The surface of Peptidase S24 from Escherichia poses a problem of mixed chemistry. At this site, strands rich in nonpolar side chains lie among loops that carry charged and polar groups. A binder has to cover the greasy parts while giving a new partner to any polar group it takes away from water.

Target sequence: MKNSSITSCVQLVGEIPANTFAVVLESDSMSTSGGGVSIPNGSTVFVAPDRTAQPGNIVLALPKGTTTPVIRKLEIEGPDILLVPTNPRYPSIMLDDLSCILGVCFKIQQDI

Starting binder, a nanobody of 120 residues: EVQLVESGGGLVQAGGSLRLSCAASGFTLPIPLMDWYRQAPGKQRVVVASIRINGDATYSNSVKGRFTISRDNAKNTVYLQMNSLKPEDTAVYYCAATTILRTGRADIYWGQGTQVTVSS

In silico complex, binder last:
Amino acid sequence: MKNSSITSCVQLVGEIPANTFAVVLESDSMSTSGGGVSIPNGSTVFVAPDRTAQPGNIVLALPKGTTTPVIRKLEIEGPDILLVPTNPRYPSIMLDDLSCILGVCFKIQQDI
Amino acid sequence: EVQLVESGGGLVQAGGSLRLSCAASGFTLPIPLMDWYRQAPGKQRVVVASIRINGDATYSNSVKGRFTISRDNAKNTVYLQMNSLKPEDTAVYYCAATTILRTGRADIYWGQGTQVTVSS
Repeated sequence: MKNSSITSCVQLVGEIPANTFAVVLESDSMSTSGGGVSIPNGSTVFVAPDRTAQPGNIVLALPKGTTTPVIRKLEIEGPDILLVPTNPRYPSIMLDDLSCILGVCFKIQQDI
Repeated sequence: EVQLVESGGGLVQAGGSLRLSCAASGFTLPIPLMDWYRQAPGKQRVVVASIRINGDATYSNSVKGRFTISRDNAKNTVYLQMNSLKPEDTAVYYCAATTILRTGRADIYWGQGTQVTVSS
């Protein structure tokens, strides 16, 4: 009888933010061939809902009046709060405030 | 089954206070975002306050400084303390909980609403 789950639990306990959940990104909105952050379509994205979002973080957000969450980079430019894709084909989204941010993305996992 | 049950509404004179509660049950995972919405007669439902699981709160301009949202994660309950109430605050107040499926879709759950009436 094997007890392989013990090894996985040890790695997860020390490094996982509280209340972490996972979503699959079904979009190329964060895909780029340039340098910097790229999250390929189909990636599993791990989200920490307990973290306060800071400029430069990748966040999961549900803009008011929408039903489909987005994964974007949070940018603050003067008074403006922006959700910025790394794929320039997609538009940036201007926010009034941070209430629509559901959590900070901190890890991705891809299947090969 | 997932349920949201609001309580604490009622009739109050202008300048008065009320505290709304919303108890969430049947959720097996933490709820990233809980909101209070209100709907005045003949108008669309609008958000008045939002609170994330870490306690970060945001308010609409019409209630900022008068209303305070809070949550008790152990009881899965969110509260709205409403002070300095005005007749314009008269509405049905709804609790909402937003969860995210692994597929990346949002599910928004709503309570039945509780009536708040502010008289002159």

Numbering runs sequentially along each chain and follows no antibody scheme. Every structure and every effect on binding here is a computer's prediction, and none has been measured. Each mutant is made from the best design so far, the current lead, and compared with it.

## Position 104

Q: In the binder's CDR3 loop, G104 only grazes target V23, V24 and P69. How does G104→Y change affinity?

A: It probably raises it a great deal, and this mutant becomes the current lead. The tyrosine lies against target V23 through E26, T68, P69 and I71, and hydrogen-bonds to the backbone of P69 and I71. Binder A106 trades its contact with target P69 for a backbone hydrogen bond to T67. Covering nonpolar surface that glycine leaves open likely explains the gain.

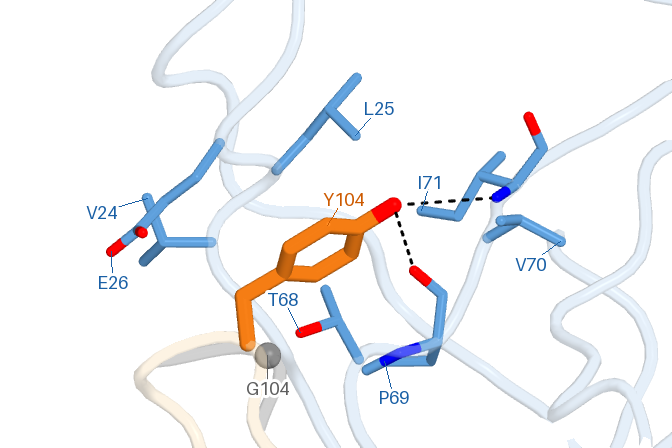
G104→Y with target V24 to E26 and T68 to I71, the old residue in gray, the new in orange and the target's in blue. In every panel, a dashed line is a polar contact in that particular model; the discussion ignores those that don't recur across predictions.

## Position 53

Q: In CDR2, I53 rests against target N19, P49 and D50. Could you say whether I53→H is favourable for binding?

A: No, it is predicted to be strongly unfavourable. Histidine keeps target N19 and hydrogen-bonds to D50, but leaves P49. An exposed hydrogen bond, competing with water, may be poor payment for lost nonpolar contact.

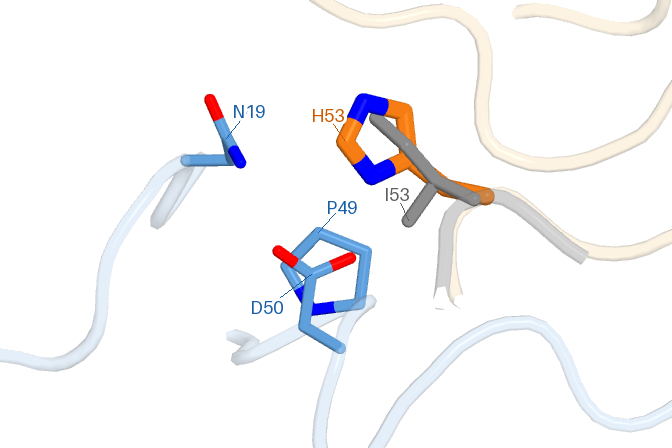
I53→H beside target N19, P49 and D50.

## Positions 52 and 54

Q: Binder R52 hydrogen-bonds to the target backbone at P49, R51 and I101, while binder N54 bonds to target D50 and T52. Can R52→V + N54→S out-bind the current lead?

A: Yes, it is predicted to, and both substitutions are carried forward. The smaller residues give up those bonds and hardly reach the target, and the binder shifts. Binder P30 and I53 gain target F21 while leaving N19 and D50 respectively, and binder L101 gains a backbone hydrogen bond with target V24. Trimming CDR2 may let the whole binder seat better.

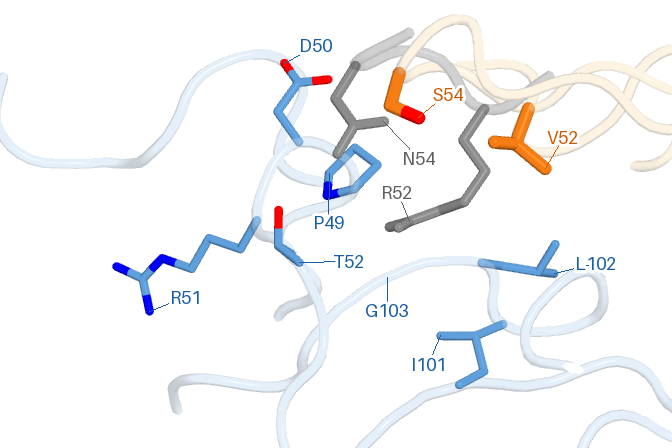
R52→V + N54→S with target P49 to T52 and I101 to G103.

## Position 58

Q: T58, in CDR2, sits against target S99. What does T58→Q do to affinity?

A: It probably lowers it sharply. The mutant cannot be placed reliably on the target, so there are no contacts to explain the result. Perhaps the longer glutamine does not fit where compact threonine does.

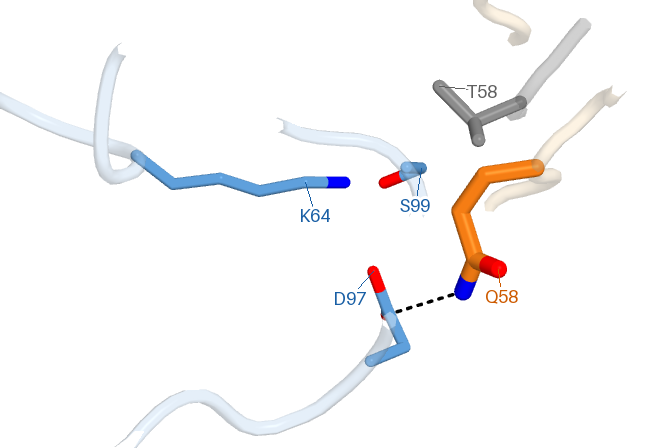
T58→Q with target K64, D97 and S99.

## Positions 32 and 102

Q: P32 in CDR1 touches target F21, and R102 in CDR3 lies against target E26. Is P32→F + R102→Y a favourable change?

A: No, predicted binding is far worse. The binder shifts, with F32 touching target F21 and P49, and Y102 lying along target A22 to V24 and bonding to T44. Binder D35 gains a salt bridge with target K64, but binder P30 and I53 lose target F21. The new contacts apparently fail to repay the rearrangement, and either substitution could be responsible.

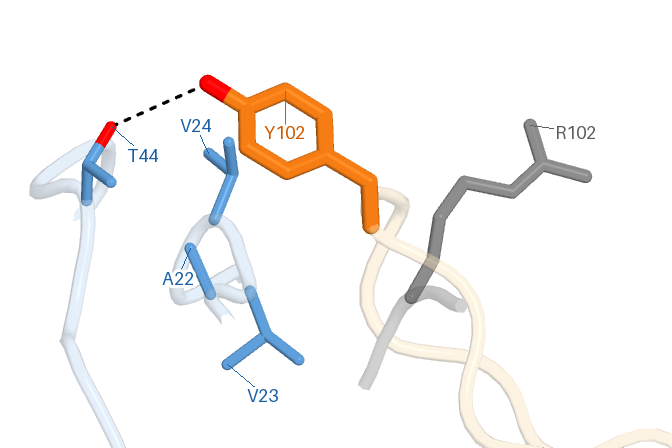
R102→Y with target A22, V23, V24 and T44, the old binder laid onto the new pose.

## Positions 103 and 104

Q: In CDR3, T103 hydrogen-bonds to the backbone of target V24 and E26 and nestles against L25 and I71. Binder Y104, since the current lead shifted, only brushes target E26 and T68. Can T103→Y + Y104→S out-bind that lead?

A: No, it is predicted to fall far short, and no trustworthy complex emerges. A ring may be too large for threonine's snug place, though this pair cannot separate the two effects.

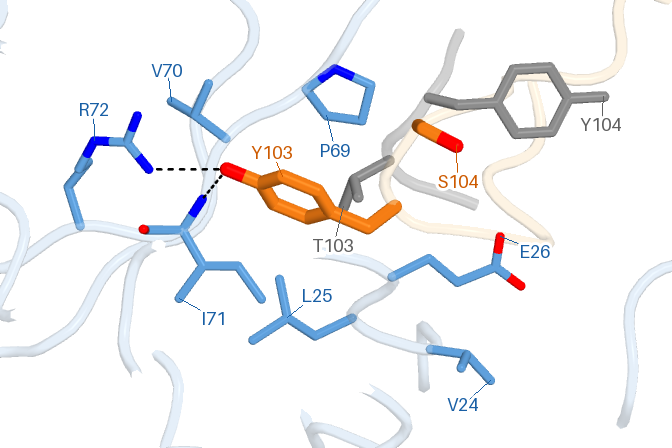
T103→Y + Y104→S with target V24 to E26 and P69 to R72.

## Positions 101 and 103

Q: Binder L101 and T103 both pair their backbones with target V24, and T103 also meets L25, E26 and I71. How does L101→Y + T103→L change affinity?

A: It probably lowers it greatly, and the binding geometry is left uncertain. Leucine is bulkier than threonine and has no hydroxyl to offer the target backbone, which is a plausible cause but an unproven one.

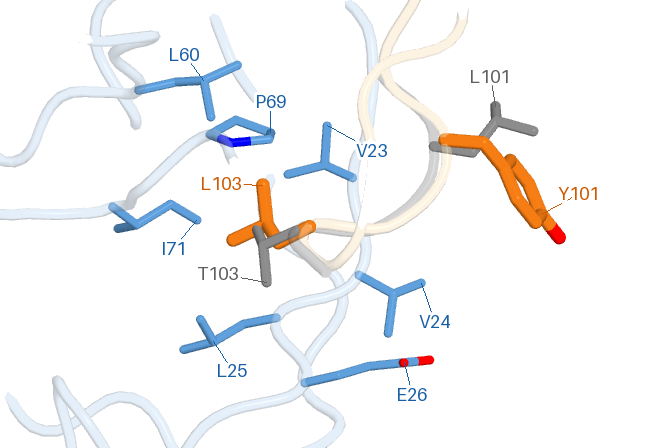
L101→Y + T103→L with target V23 to E26, L60, P69 and I71.

## Positions 101 and 102

Q: Binder L101 holds target V24 through its backbone, and binder R102 touches target E26. Would you call L101→M + R102→Y favourable?

A: No, the prediction is unfavourable. Methionine keeps the backbone bond, and tyrosine contacts target V24 and E26. Removing a positive charge beside that glutamate may be the cost, although methionine could contribute.

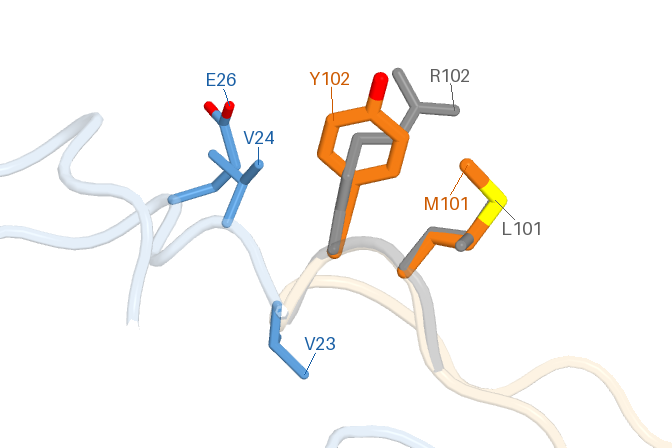
L101→M + R102→Y with target V23, V24 and E26.

## Positions 101 and 105

Q: Binder L101 bonds to the backbone of target V24, while binder R105 skims target T67 and P69. Can L101→I + R105→D bind better than the current lead?

A: No, its modelled binding falls far short. I101 keeps the backbone bond and D105 hydrogen-bonds to target T67, but binder I53 loses target F21. That loss or the charge reversal may matter, but the contacts hardly explain so large a drop.

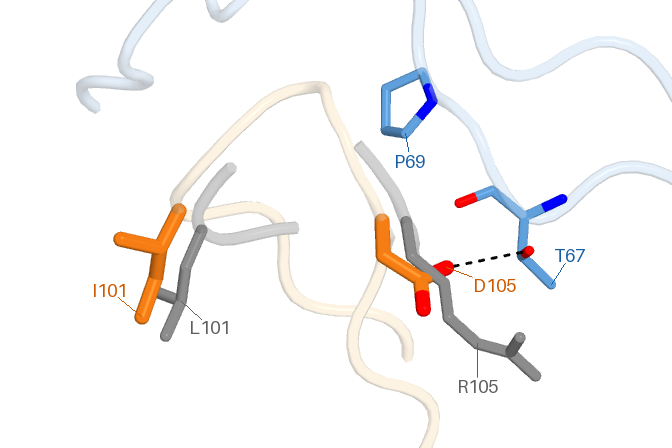
L101→I + R105→D with target T67 and P69.

## Positions 101 and 104

Q: Binder L101 pairs with target V24, and binder Y104 makes only glancing contact with target E26 and T68. How does L101→Y + Y104→S change affinity?

A: It probably raises it, and this mutant becomes the current lead. Y101 preserves the backbone bond, and S104 hydrogen-bonds to target E26, a possible source of the gain. Each substitution has already appeared in a much poorer mutant alongside a change at binder T103, so suspicion for those losses now falls on replacing the threonine.

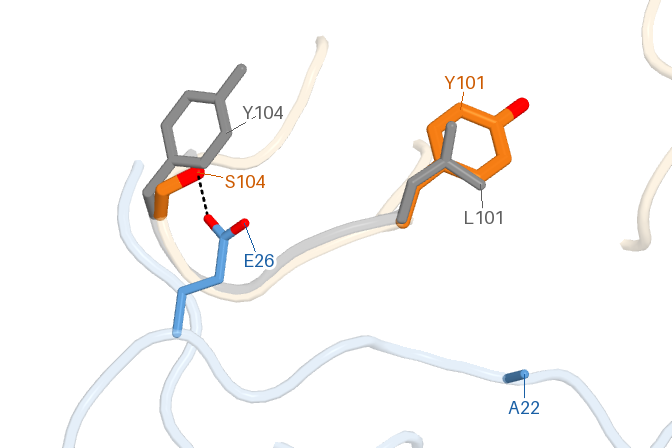
L101→Y + Y104→S with target A22 and E26.

## Positions 54 and 104

Q: Binder S54 lies just within reach of target P49 and D50, and binder S104 bonds to target E26. Is S54→E + S104→P favourable for binding?

A: No, it is computed to be very unfavourable. Neither new residue makes much contact, the serine's bond disappears, and binder T103 and A106 lose target L25 and L62 respectively. Proline may distort CDR3, and glutamate may repel target D50.

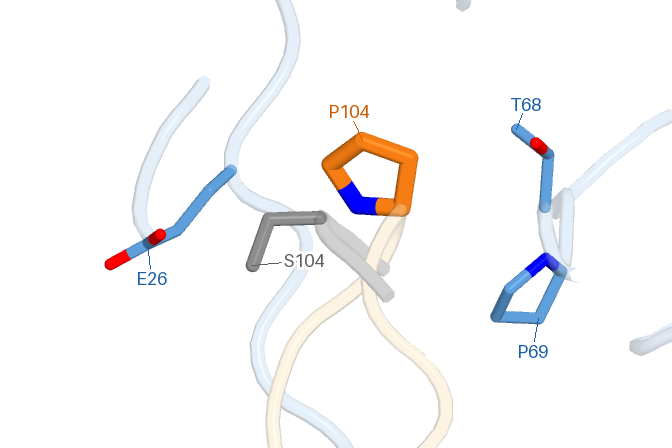
S104→P with target E26, T68 and P69.

## Position 52

Q: Binder V52 scarcely meets target I101 and L102. Can V52→R, restoring the starting residue, out-bind the current lead?

A: No, it is expected to fall short. Arginine bonds to the backbone of target I101 and leans on L102, yet binder I53 loses target F21. The long side chain seems to make its own contacts at its neighbour's expense.

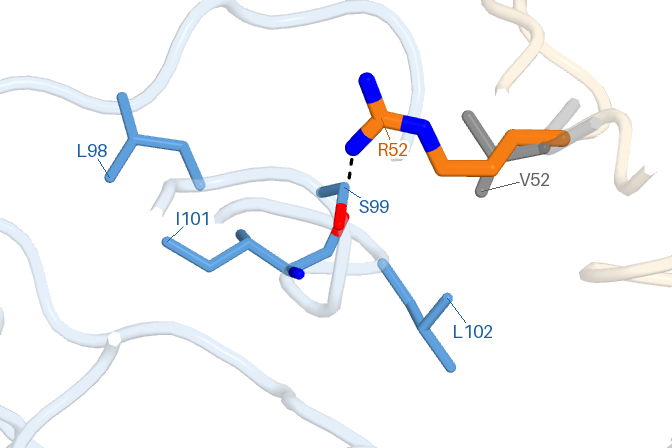
V52→R with target L98, S99, I101 and L102.

## Position 54

Q: Binder S54 has only faint contact with target P49 and D50. How does S54→H change affinity?

A: It probably lowers it. Histidine hydrogen-bonds to the backbone of target P49 and presses against D50, so the contacts do not explain the loss. Stripping water from these polar groups may cost more than the bond returns.

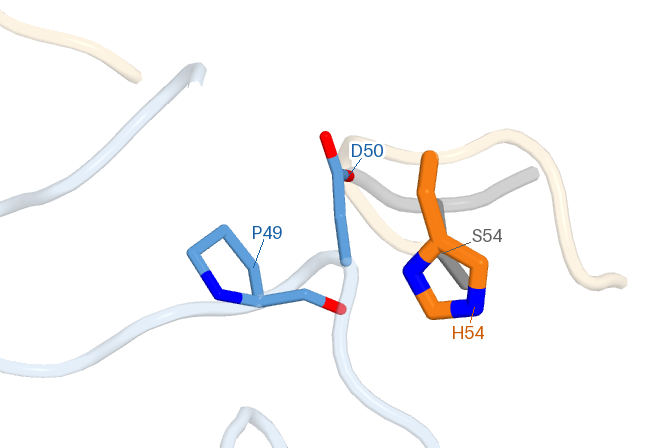
S54→H beside target P49 and D50.

## Positions 30 and 103

Q: P30 in CDR1 now just brushes target N19, while binder T103 engages target V24, L25, E26 and I71. Could P30→V + T103→N be a favourable change?

A: No, it is predicted to be highly unfavourable, with no dependable placement of the binder. Asparagine is polar but lacks threonine's methyl group and shape, so polarity alone may not suffice here. Losing the rigid proline could also contribute.

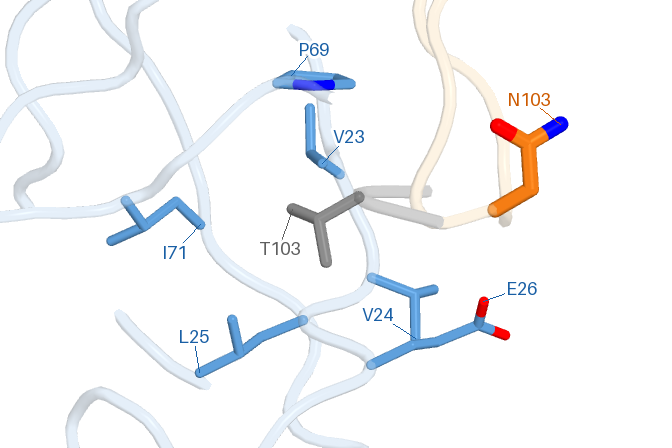
T103→N with target V23 to E26, P69 and I71, the mutant laid onto the earlier design's pose.

## Positions 53 and 104

Q: Binder I53 touches target N19, F21 and P49, and binder S104 bonds to target E26. Can I53→Q + S104→H out-bind the current lead?

A: No, the prediction puts it far behind. Glutamine keeps target N19 and P49 but loses F21, and histidine makes no bond to E26. Both losses may count, and the first echoes the earlier polar replacement of I53.

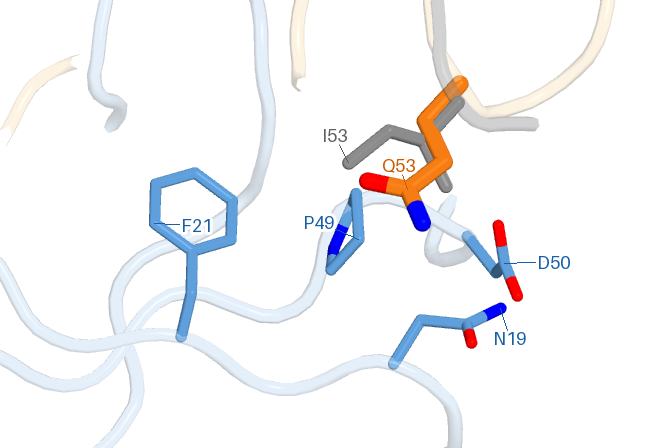
I53→Q with target N19, F21, P49 and D50.

## Positions 52 and 105

Q: Binder V52 grazes target I101 and L102, as binder R105 does target T67 and P69. What does V52→P + R105→K do to affinity?

A: It probably leaves it about unchanged, so the current lead stays. Both new residues remain at the fringe of the interface. Position 52 is still small and nonpolar and position 105 still positive, which may explain the tie.

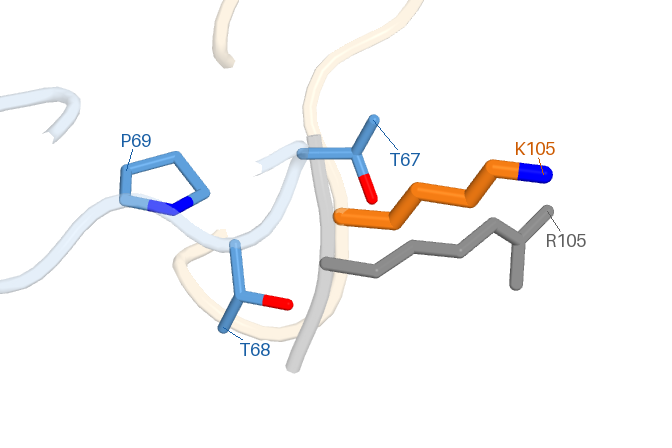
R105→K with target T67, T68 and P69.

## Position 54 again

Q: Binder S54 sits loosely beside target P49 and D50. Is S54→N, a return to the starting residue, favourable?

A: No, it is predicted to weaken binding. Asparagine touches the same residues just as lightly, so the contacts offer no explanation. Together with the reversal at position 52, this suggests that both of the earlier CDR2 substitutions help.

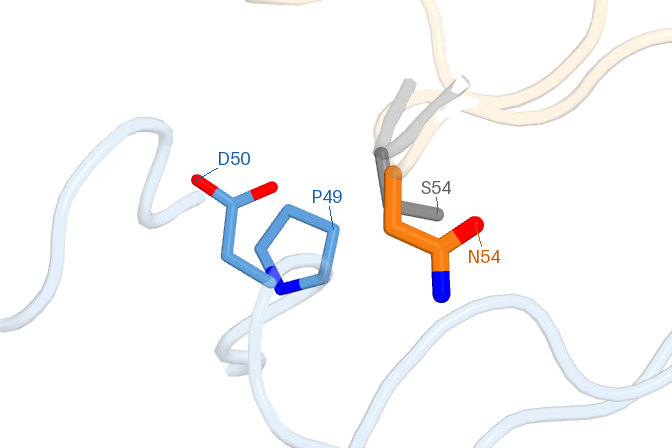
S54→N beside target P49 and D50.

## Positions 103 and 105

Q: Binder T103 bonds to the backbone of target V24 and E26 and touches L25 and I71, while binder R105 skims target T67 and P69. Can T103→M + R105→S out-bind the current lead?

A: No, it is expected to fall far short. Methionine spreads over target V23 to L25, L60 and P69 to I71, but the hydrogen bonds at position 103 vanish. S105 stays peripheral, and binder I53 loses target F21. Wider nonpolar contact seems unable to replace well-aimed bonds, though the lost charge may share the blame.

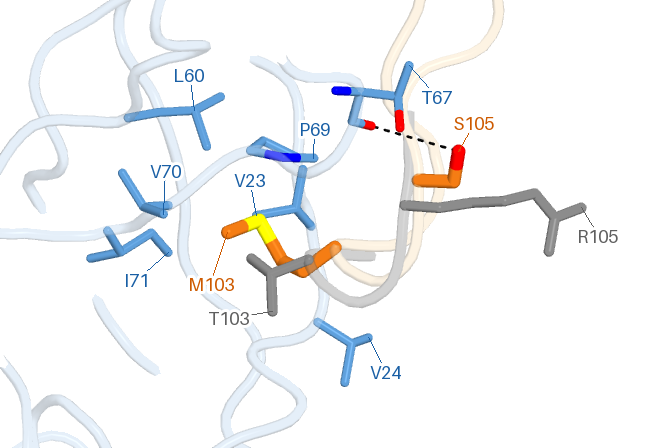
T103→M + R105→S with target V23, V24, L60, T67 and P69 to I71.

## What this target wants

The best design overall carries R52→V + N54→S + L101→Y + G104→S, and its predicted binding is far better than that of the starting nanobody, with a confidently modelled interface.

Final sequence: EVQLVESGGGLVQAGGSLRLSCAASGFTLPIPLMDWYRQAPGKQRVVVASIVISGDATYSNSVKGRFTISRDNAKNTVYLQMNSLKPEDTAVYYCAATTIYRTSRADIYWGQGTQVTVSS

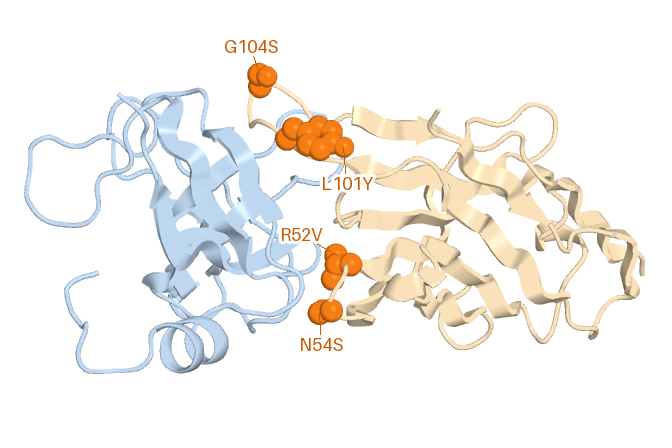
The whole final complex, with the target pale blue, the binder pale orange and the side chains that differ from the start as orange spheres.

The predictions favour a CDR3 that pairs with the target's backbone: binder Y101 and T103 with target V24, and binder A106 with target T67. Nonpolar contact surrounds these bonds, with binder I100 on target V23 and P69, and binder A106 on target L62 and P69. Threonine appears to suit position 103 by combining a hydroxyl with a small nonpolar surface. Every mutant that replaces it fares far worse, although each carries a second substitution. Target E26 is met by a salt bridge from binder R102 and a hydrogen bond from S104. Tyrosine at 104 helps greatly in the starting pose, but appears dispensable once the binder shifts.

Across the site, the predictions favour nonpolar binder residues, P32 and I53, against target F21. They also favour compact residues nearby in the binder: valine or perhaps proline at 52, serine at 54, and threonine at 58 against target S99.

They argue against polar replacements at binder position 53, larger side chains at 52, 54 and 58, and disturbing T103. Less certainly, they argue against removing the positive charges at 102 and 105. Added contacts alone are a poor guide here, since several mutants gain them and still lose predicted affinity.